# Side-chain changes in a nanobody against ribosomal protein uL30

The target is large ribosomal subunit protein uL30 from *Sulfurisphaera tokodaii*.

Target sequence: MTRLLGIIRIRGYAGTPWYIQDTLKMLRLPRRFNAMVYEDSSSIRGMLKIAEPYITWGELNEEGLKLLLTRLHTKIGNLKITDDILKSQLKIESYNLFVKKIMDGEIKLHKLDDYFKLPIRLHPPSGGFKGKINRPFSVKGEFGYRGEKINELIKRMV

Starting nanobody, numbered sequentially rather than by an antibody scheme: QVQLQESGGGLVQPGGSLRLSCAASGFTFTVFYMSWVRQAPGEGREWVSAINVIYGGTYYADSVKGRFTIARDNVKNTLYLLMDSLKSDDTAVYYCARIVVDEVRGRALIIWGQGTQVTVSS

Predicted complex (target, then binder):
């Protein structure tokens, strides 16, 4: 079972140290409210820790992935994902199969930038952030690791 | 426990060259960046150059591009800065630094060296 992380950038660049800016670039999070999906790895976790004050992340479930995919658009034509697009461009029979293959690690969403616009661009969360964006989630702020609560945040940002 | 020691500084005439070295000992953390930072008298710290250890990219401040070269020797666990065409405004204490992740405590931190003086005098 592949563990997927959903990662959202929540702060802009003002006063950002150079190594955090570089790490955000490597994560493909150049702007606030950009989101990416990566498989859990020691390198990803290290980069998340370096960029932690500027991002939030957690374990992505199937519902969260589906919500992110509603914001995913084709590179050419800027079209939302449909069964027809998946069949013609990726030879994937259905949307549900696409989701399943991403969840099991057979398809790596971050490697599909020939087909889709990455990073995924989210809206600011409806109702705003519930805590301070300059404090960690673990102490009732917003940044850093939030576990499966990342899926609740995604729901408010699509 | 973790120590960085710079060497290779000194007095040099304008247009001259120096090679700085930074040896690391006691390192058990995963290293993500290695860098050089300098501080001229009465000024704040200015980053000079860096290596992204994970992806291998090298970076330079505009003020030193084309004159300075950063390199590392993984076997000796040593970082280098080759400085050519030195100018008087390169006079500073040069520090090496590493950006690392302590996975046990779940945090990123910067490890600093002691510094080495570079003086470019006309």
């Amino acid at each position: 079972m592949t563990r997927l992380l959903g990662i959202i950038r929540i702060r802009g660049y003002a006063g950002t140290p150079w190594y955090i800016q570089d790490t955000l670039k490597m994560l493909r999070l150049p702007r606030r409210f950009n989101a990416m999906v990566y498989e859990d790895s020691s390198s990803i976790r290290g980069m998340l820790k370096i960029a932690e004050p500027y991002i939030t992340w957690g374990e992505l479930n199937e519902e969260g992935l589906k919500l992110l995919l509603t914001r995913l658009h084709t590179k050419i034509g800027n079209l939302k994902i449909t069964d027809d697009i998946l069949k013609s461009q990726l030879k994937i029979e259905s949307y549900n199969l696409f989701v399943k293959k991403i969840m099991d690690g057979e398809i790596k969403l971050h490697k599909l930038d020939d087909y889709f616009k990455l990073p995924i661009r989210l809206h600011p969360p409806s109702g705003g952030f519930k805590g301070k964006i300059n404090r960690p989630f673990s102490v009732k702020g917003e940044f850093g690791y939030r576990g499966e609560k990342i899926n609740e945040l995604i729901k408010r940002m699509v | 426990q973790v120590q960085l020691q710079e060497s290779g500084g000194g007095l040099v005439q304008p247009g001259g060259s120096l090679r700085l070295s930074c040896a690391a000992s006691g390192f058990t953390f995963t290293v993500f960046y290695m860098s050089w930072v300098r501080q001229a008298p009465g000024e704040g710290r200015e980053w000079v150059s860096a290596i992204n250890v994970i992806y291998g990219g090298t970076y330079y401040a505009d003020s030193v591009k084309g004159r300075f070269t950063i390199a590392r020797d993984n076997v000796k666990n040593t970082l280098y800065l080759l400085m050519d065409s030195l100018k008087s405004d390169d006079t500073a204490v040069y520090y090496c630094a590493r950006i690392v992740v302590d996975e046990v405590r779940g945090r990123a931190l910067i490890i600093w060296g002691q510094g080495t003086q570079v003086t470019v005098s006309s």

All structures and outcomes here are computed predictions, and none has been confirmed by experiment.

## Variant 1

Changing the binder's G to T at position 57 in CDR2 and V to I at position 101 in CDR3 gives a variant that ranks far worse than the starting nanobody. Position 57 makes no lasting contact in either form. V101 lies against target G46 and I50, whereas I101 meets target K49 instead, and binder F32, W47 and I99 lose contacts. Isoleucine may be too bulky here, although its effect cannot be separated from the loss of a flexible glycine.

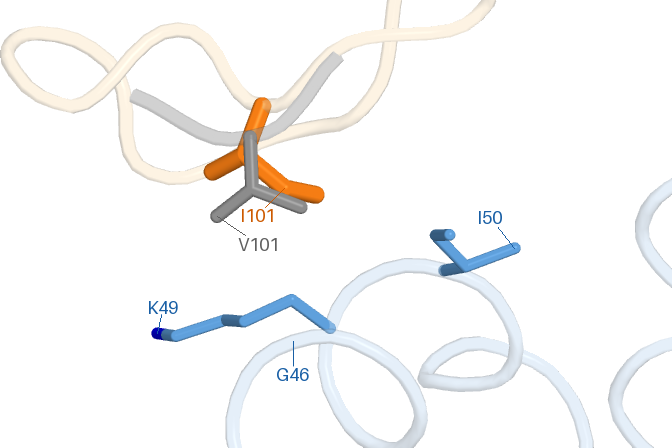
V to I at position 101, with the old side chain gray, the new one orange and target G46, K49 and I50 blue. Dashes in these pictures mark polar contacts in a single prediction; the discussion ignores those that don't recur across predictions.

## Variant 2

With Y to R at position 33 in CDR1 and A to L at position 50 in CDR2, the binder comes out far behind in the prediction. In the parent sequence, Y33 rests against target W18, Y19 and D22 and hydrogen bonds to D22 and T23, while binder A50 adjoins W18. The variant cannot be placed reliably, so lost aromatic packing and crowding at the tryptophan are only plausible causes.

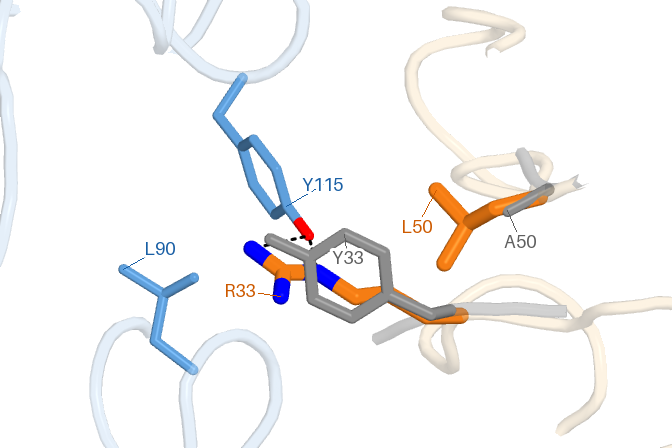
Y to R at position 33 and A to L at position 50, with the old binder overlaid on the new pose near target L90 and Y115.

## Variant 3

Y to M at position 55 and Y to N at position 59, both in CDR2, leave the ranking about level. M55 keeps the tyrosine's contact with target M26 but not M47, and N59 only grazes target D22, to which Y59 hydrogen bonds. Binder N52 gains packing against M26. Neither ring appears indispensable, though a gain could be masking a loss. The parent sequence is retained.

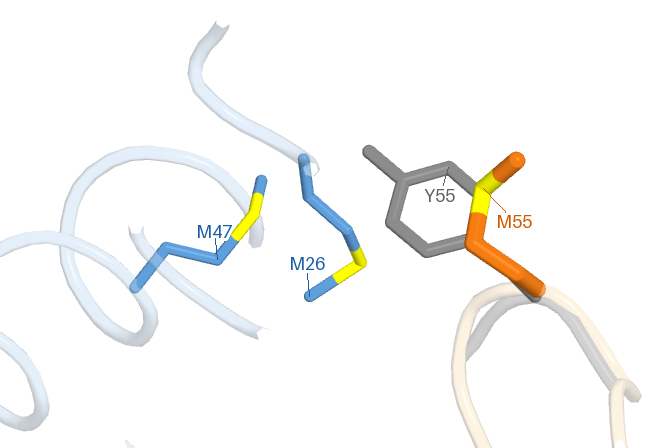
Y to M at position 55, beside target M26 and M47.

## Variant 4

The CDR1 pair of Y to L at position 33 and S to W at position 35 is far inferior by the score. Leucine cannot supply the side-chain hydrogen bonds that Y33 makes to target D22 and T23, and tryptophan needs much more room than the serine lying against target W18. Either could explain why no dependable binding geometry emerges.

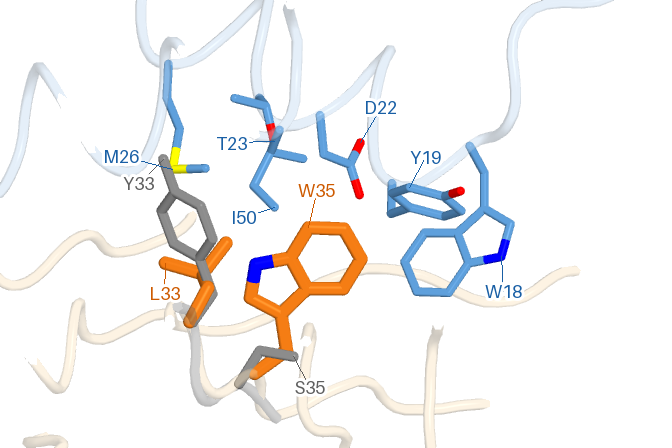
Y to L at position 33 and S to W at position 35, with the old binder overlaid on the new pose near target W18, Y19, D22 and T23.

## Variant 5

A nanobody carrying Y to K at position 33 and Y to W at position 55 is expected to be a much weaker binder. Its placement is uncertain. Lysine could in principle pair with target D22, but it lacks the flat ring that Y33 presents to target W18 and Y19. Tryptophan adds bulk beside target M26 and M47. The repeated setbacks implicate the loss of Y33, although a second change always accompanies it.

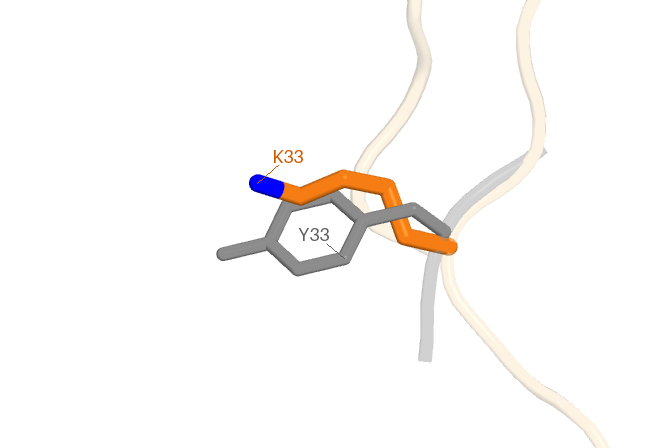
Y to K at position 33, with the old binder overlaid on the new pose and no target residue near enough to draw.

## Variant 6

This variant combines F to L at position 32 in CDR1 with A to Y at position 108 in CDR3, and it ranks far worse. In the parent sequence, F32 covers target G46, M47 and I50, and A108 also touches I50. The new contacts cannot be read with confidence, but leucine may underfill this nonpolar patch while tyrosine overfills its edge.

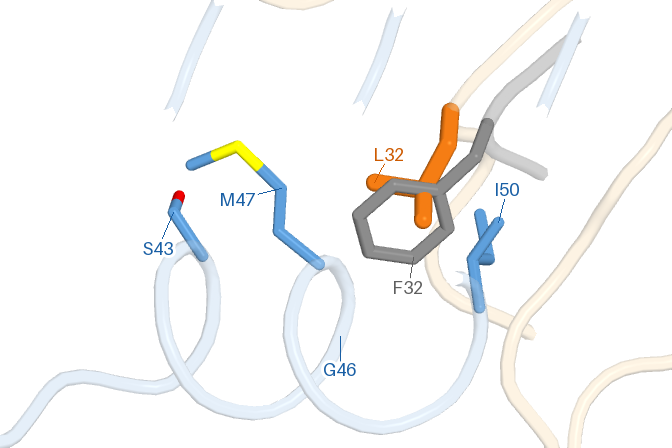
F to L at position 32, near target S43, G46, M47 and I50.

## Variant 7

In CDR3, E to T at position 103 and I to V at position 110 put the variant behind in the prediction. Position 103 gives up a marginal contact with target S42, while V110 still reaches target Y19. Binder W47, I54 and Y55 gain contacts, but F32 leaves target M47 and I99 leaves target W18. This mixed rearrangement offers no clear cause.

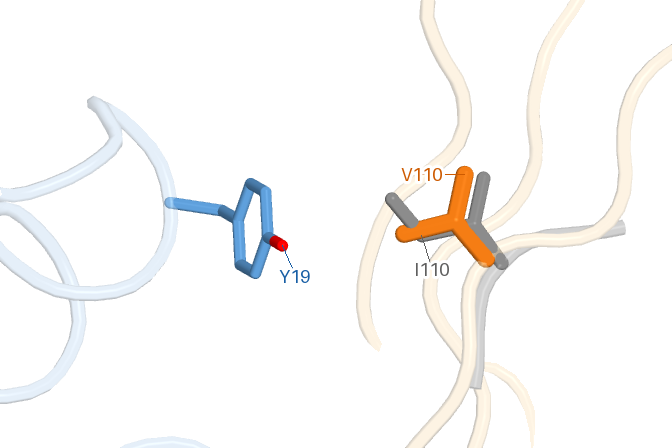
I to V at position 110, beside target Y19.

## Variant 8

Introducing F to P at position 32 and V to E at position 104 makes the binder far inferior by the score, with no trustworthy pose. V104, in CDR3, has no regular partner on the target, so suspicion falls mainly on position 32. Proline removes the ring covering target G46, M47 and I50 and constrains the CDR1 backbone, though the added charge may also contribute.

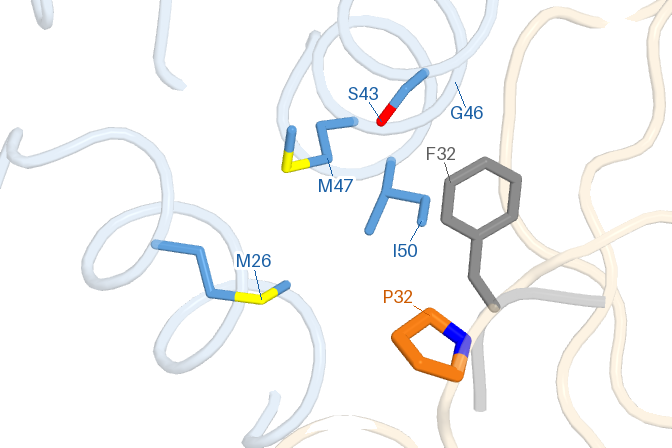
F to P at position 32, near target M26, S43, G46, M47 and I50.

## Variant 9

On its own, V to E at position 101 is expected to give a much weaker binder. Valine sits against target G46 and I50, a helical surface with little to offer a carboxylate. Although target K49 is nearby, the prediction settles on no reliable complex. The likely cost is stripping water from a charged group at a site suited to a compact nonpolar one.

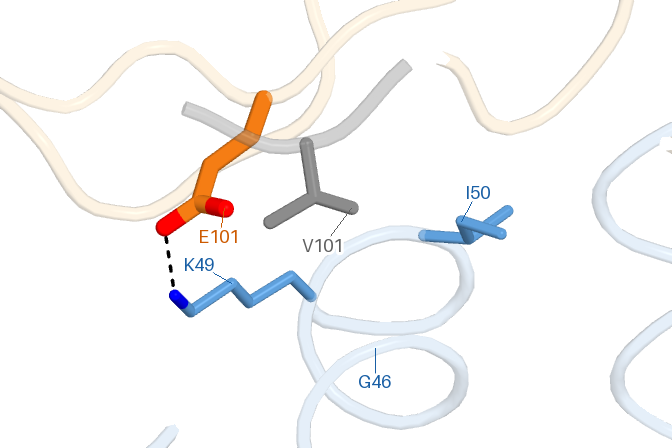
V to E at position 101, near target G46, K49 and I50.

## Variant 10

The single change of Y to R at position 59 ranks better. Tyrosine lies against target D22 and hydrogen bonds to it, whereas arginine forms a salt bridge with the same residue. No other contacts shift, so the pairing of opposite charges is the likely source of the gain. This variant becomes the parent sequence.

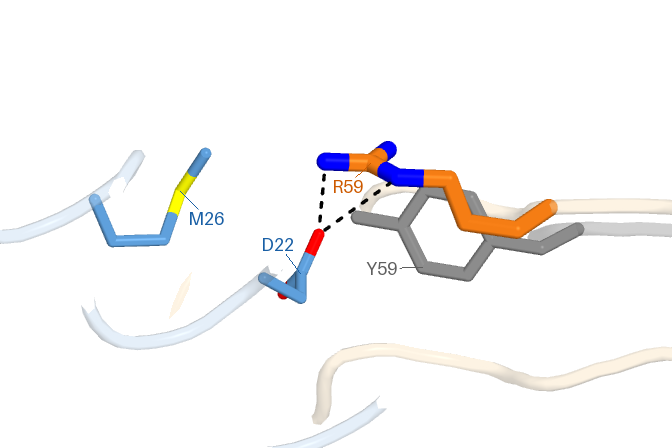
Y to R at position 59, near target D22 and M26.

## Variant 11

Y to N at position 55, together with the reversal of R to Y at position 59, comes out ahead of the new parent sequence in the prediction. Y59 exchanges the salt bridge for its earlier hydrogen bond and packing with target D22. N55 only brushes target M26, but binder N52 and I54 now settle against that methionine, and Y33 gains a hydrogen bond to the backbone of target Y19.

Because this variant differs from the starting nanobody only at position 55, asparagine accounts for its advantage over that sequence, perhaps by letting its neighbours approach the helix. Both changes are carried forward, and N55 with R59 remains untested.

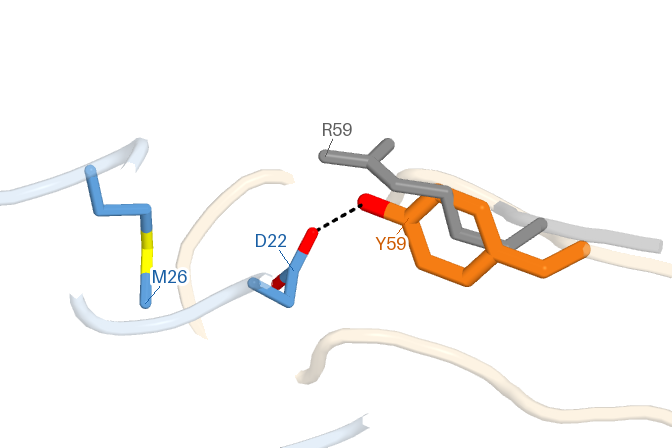
R to Y at position 59, near target D22 and M26.

## Variant 12

After a change of I to V at position 99 in CDR3, the ranking is essentially unchanged. Valine keeps the contacts with target Y19 and I50 but no longer reaches W18. That contact seems expendable, possibly because several other binder residues surround the tryptophan. The parent sequence keeps I99.

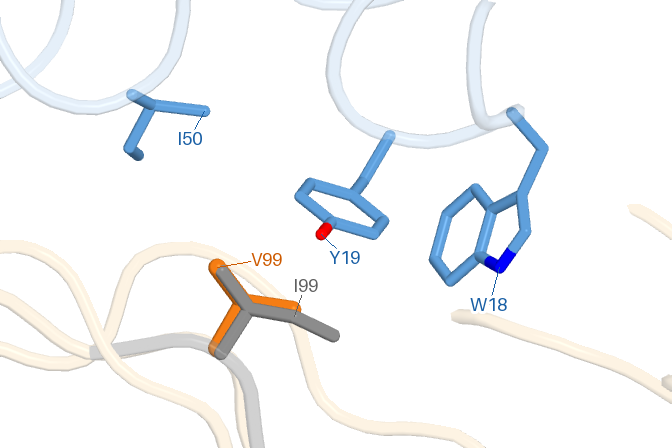
I to V at position 99, among target W18, Y19 and I50.

## Variant 13

The variant with I to L at position 54 in CDR2 and G to D at position 106 in CDR3 is slightly superior by the score. Leucine, branched farther from the backbone, reaches target M47 as well as M26. G106 scarcely meets target K49 in the parent sequence, but D106 lies against it, forming a salt bridge and a backbone hydrogen bond. Either change could supply the small gain, and both enter the parent sequence.

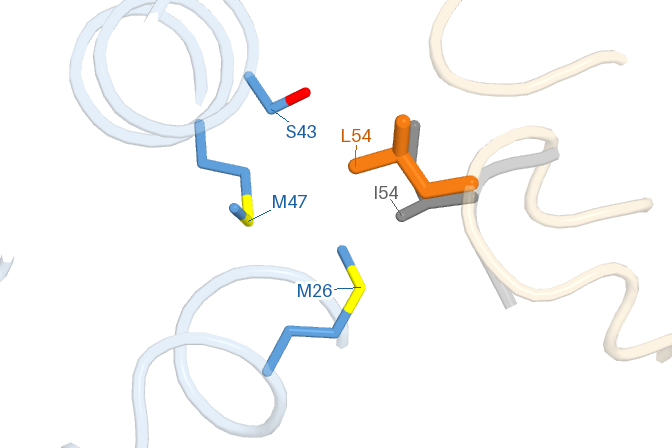
I to L at position 54, near target M26, S43 and M47.

## Variant 14

A to V at position 50 and E to H at position 103 yield a variant that ranks worse. H103 makes only a glancing contact with target S42. V50 still touches target W18, but binder Y33, S35 and W47 all lose their packing against that ring, while Y59 gains it. The larger side chain probably disturbs the pocket around the tryptophan, although the histidine cannot be ruled out.

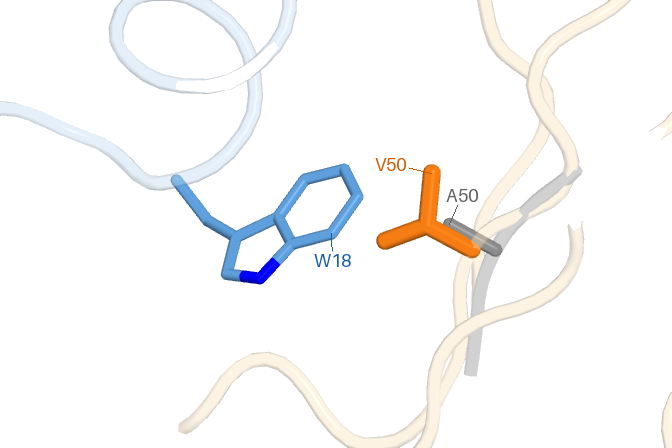
A to V at position 50, beside target W18.

## Variant 15

With L to F at position 54 and I to L at position 110, the nanobody falls far behind in the prediction. F54 retains target M26 but loses M47, which binder F32 picks up, and L110 no longer holds against target Y19. Binder N52 also leaves M26, and D106 loses its backbone hydrogen bond to target K49. Both new residues are hydrophobic, which suggests that shape matters at one or both sites.

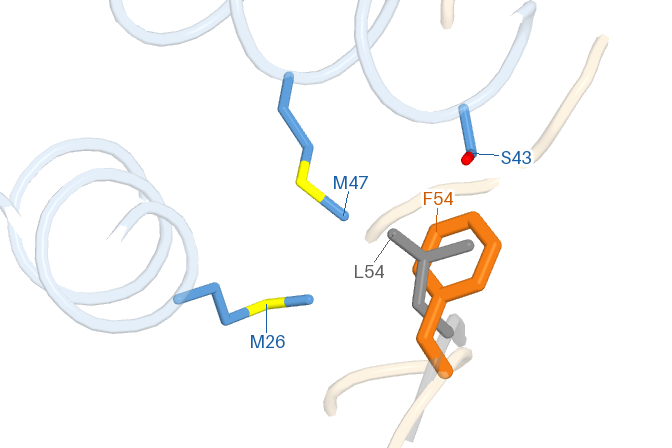
L to F at position 54, near target M26, S43 and M47.

## Variant 16

A much weaker binder is expected from S to D at position 35 alone. Aspartate keeps the contact with target W18 and even adds a hydrogen bond to it. However, binder I99 parts from target W18 and I50, and N52 from target M26. Burying a charge beside the tryptophan probably costs more than the hydrogen bond returns.

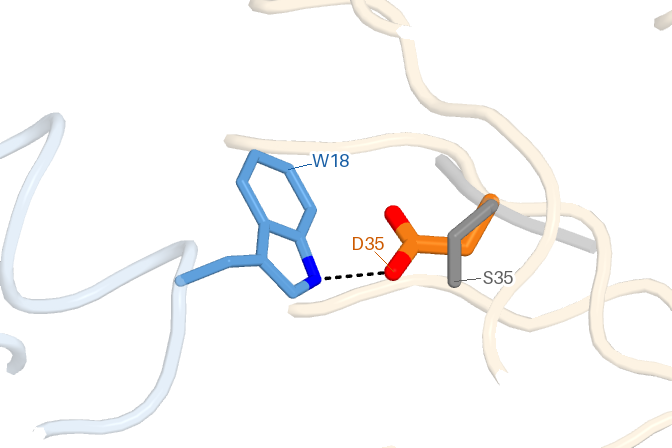
S to D at position 35, beside target W18.

## Variant 17

Pairing F to M at position 32 with Y to I at position 59 ranks far worse, and the binder's position on the target is unresolved. Methionine replaces a rigid ring over target G46 and I50 with a flexible chain, and isoleucine's side chain cannot hydrogen bond to target D22. Since variant 3 tolerates losing that bond, position 32 is the likelier cause, though neither change is isolated.

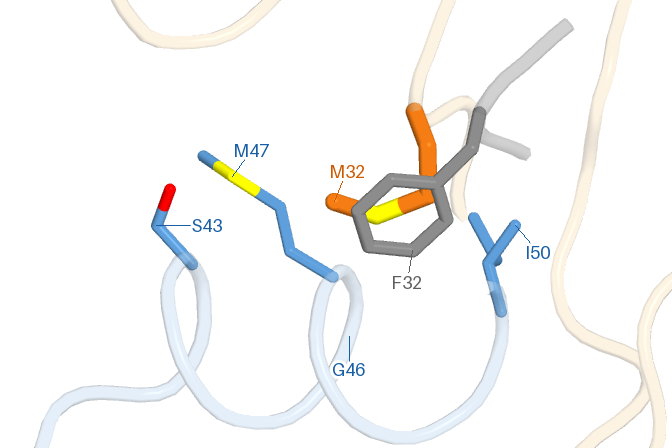
F to M at position 32, near target S43, G46, M47 and I50.

## What the predictions favor

The best design overall is variant 13, which ranks far better than the starting nanobody and has a confidently predicted interface. It carries I to L at position 54, Y to N at position 55 and G to D at position 106.

Final sequence: QVQLQESGGGLVQPGGSLRLSCAASGFTFTVFYMSWVRQAPGEGREWVSAINVLNGGTYYADSVKGRFTIARDNVKNTLYLLMDSLKSDDTAVYYCARIVVDEVRDRALIIWGQGTQVTVSS

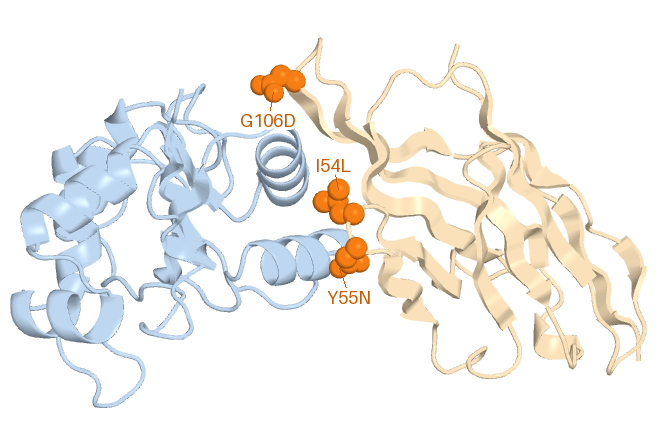
The whole final complex, with the target pale blue, the binder pale orange and side chains that differ from the start as orange spheres.

Along the target's helical stretch from W18 to M26, the predictions favor tyrosine at binder position 33, combining aromatic packing with hydrogen bonds. Small, uncharged residues at binder positions 35 and 50 leave room for target W18 beside framework W47. Target D22 takes hydrogen bonds from binder N52 and Y59, and arginine at position 59 is preferred in the starting background. Near target M26, asparagine is favored over tyrosine at position 55, with leucine at position 54 providing nonpolar contact.

Over target G46 and I50, the preferred binder has an aromatic F32 and compact V101 and A108, with an acidic residue at position 106 facing target K49. Position 99 accepts isoleucine or valine, while isoleucine is the best-supported choice at position 110, against target Y19.

The clearest things to avoid are negative charges at binder positions 35 and 101, each tested alone. Paired changes also argue, less directly, against replacing F32 or Y33 and against adding bulk at positions 35, 50, 54, 101 and 108.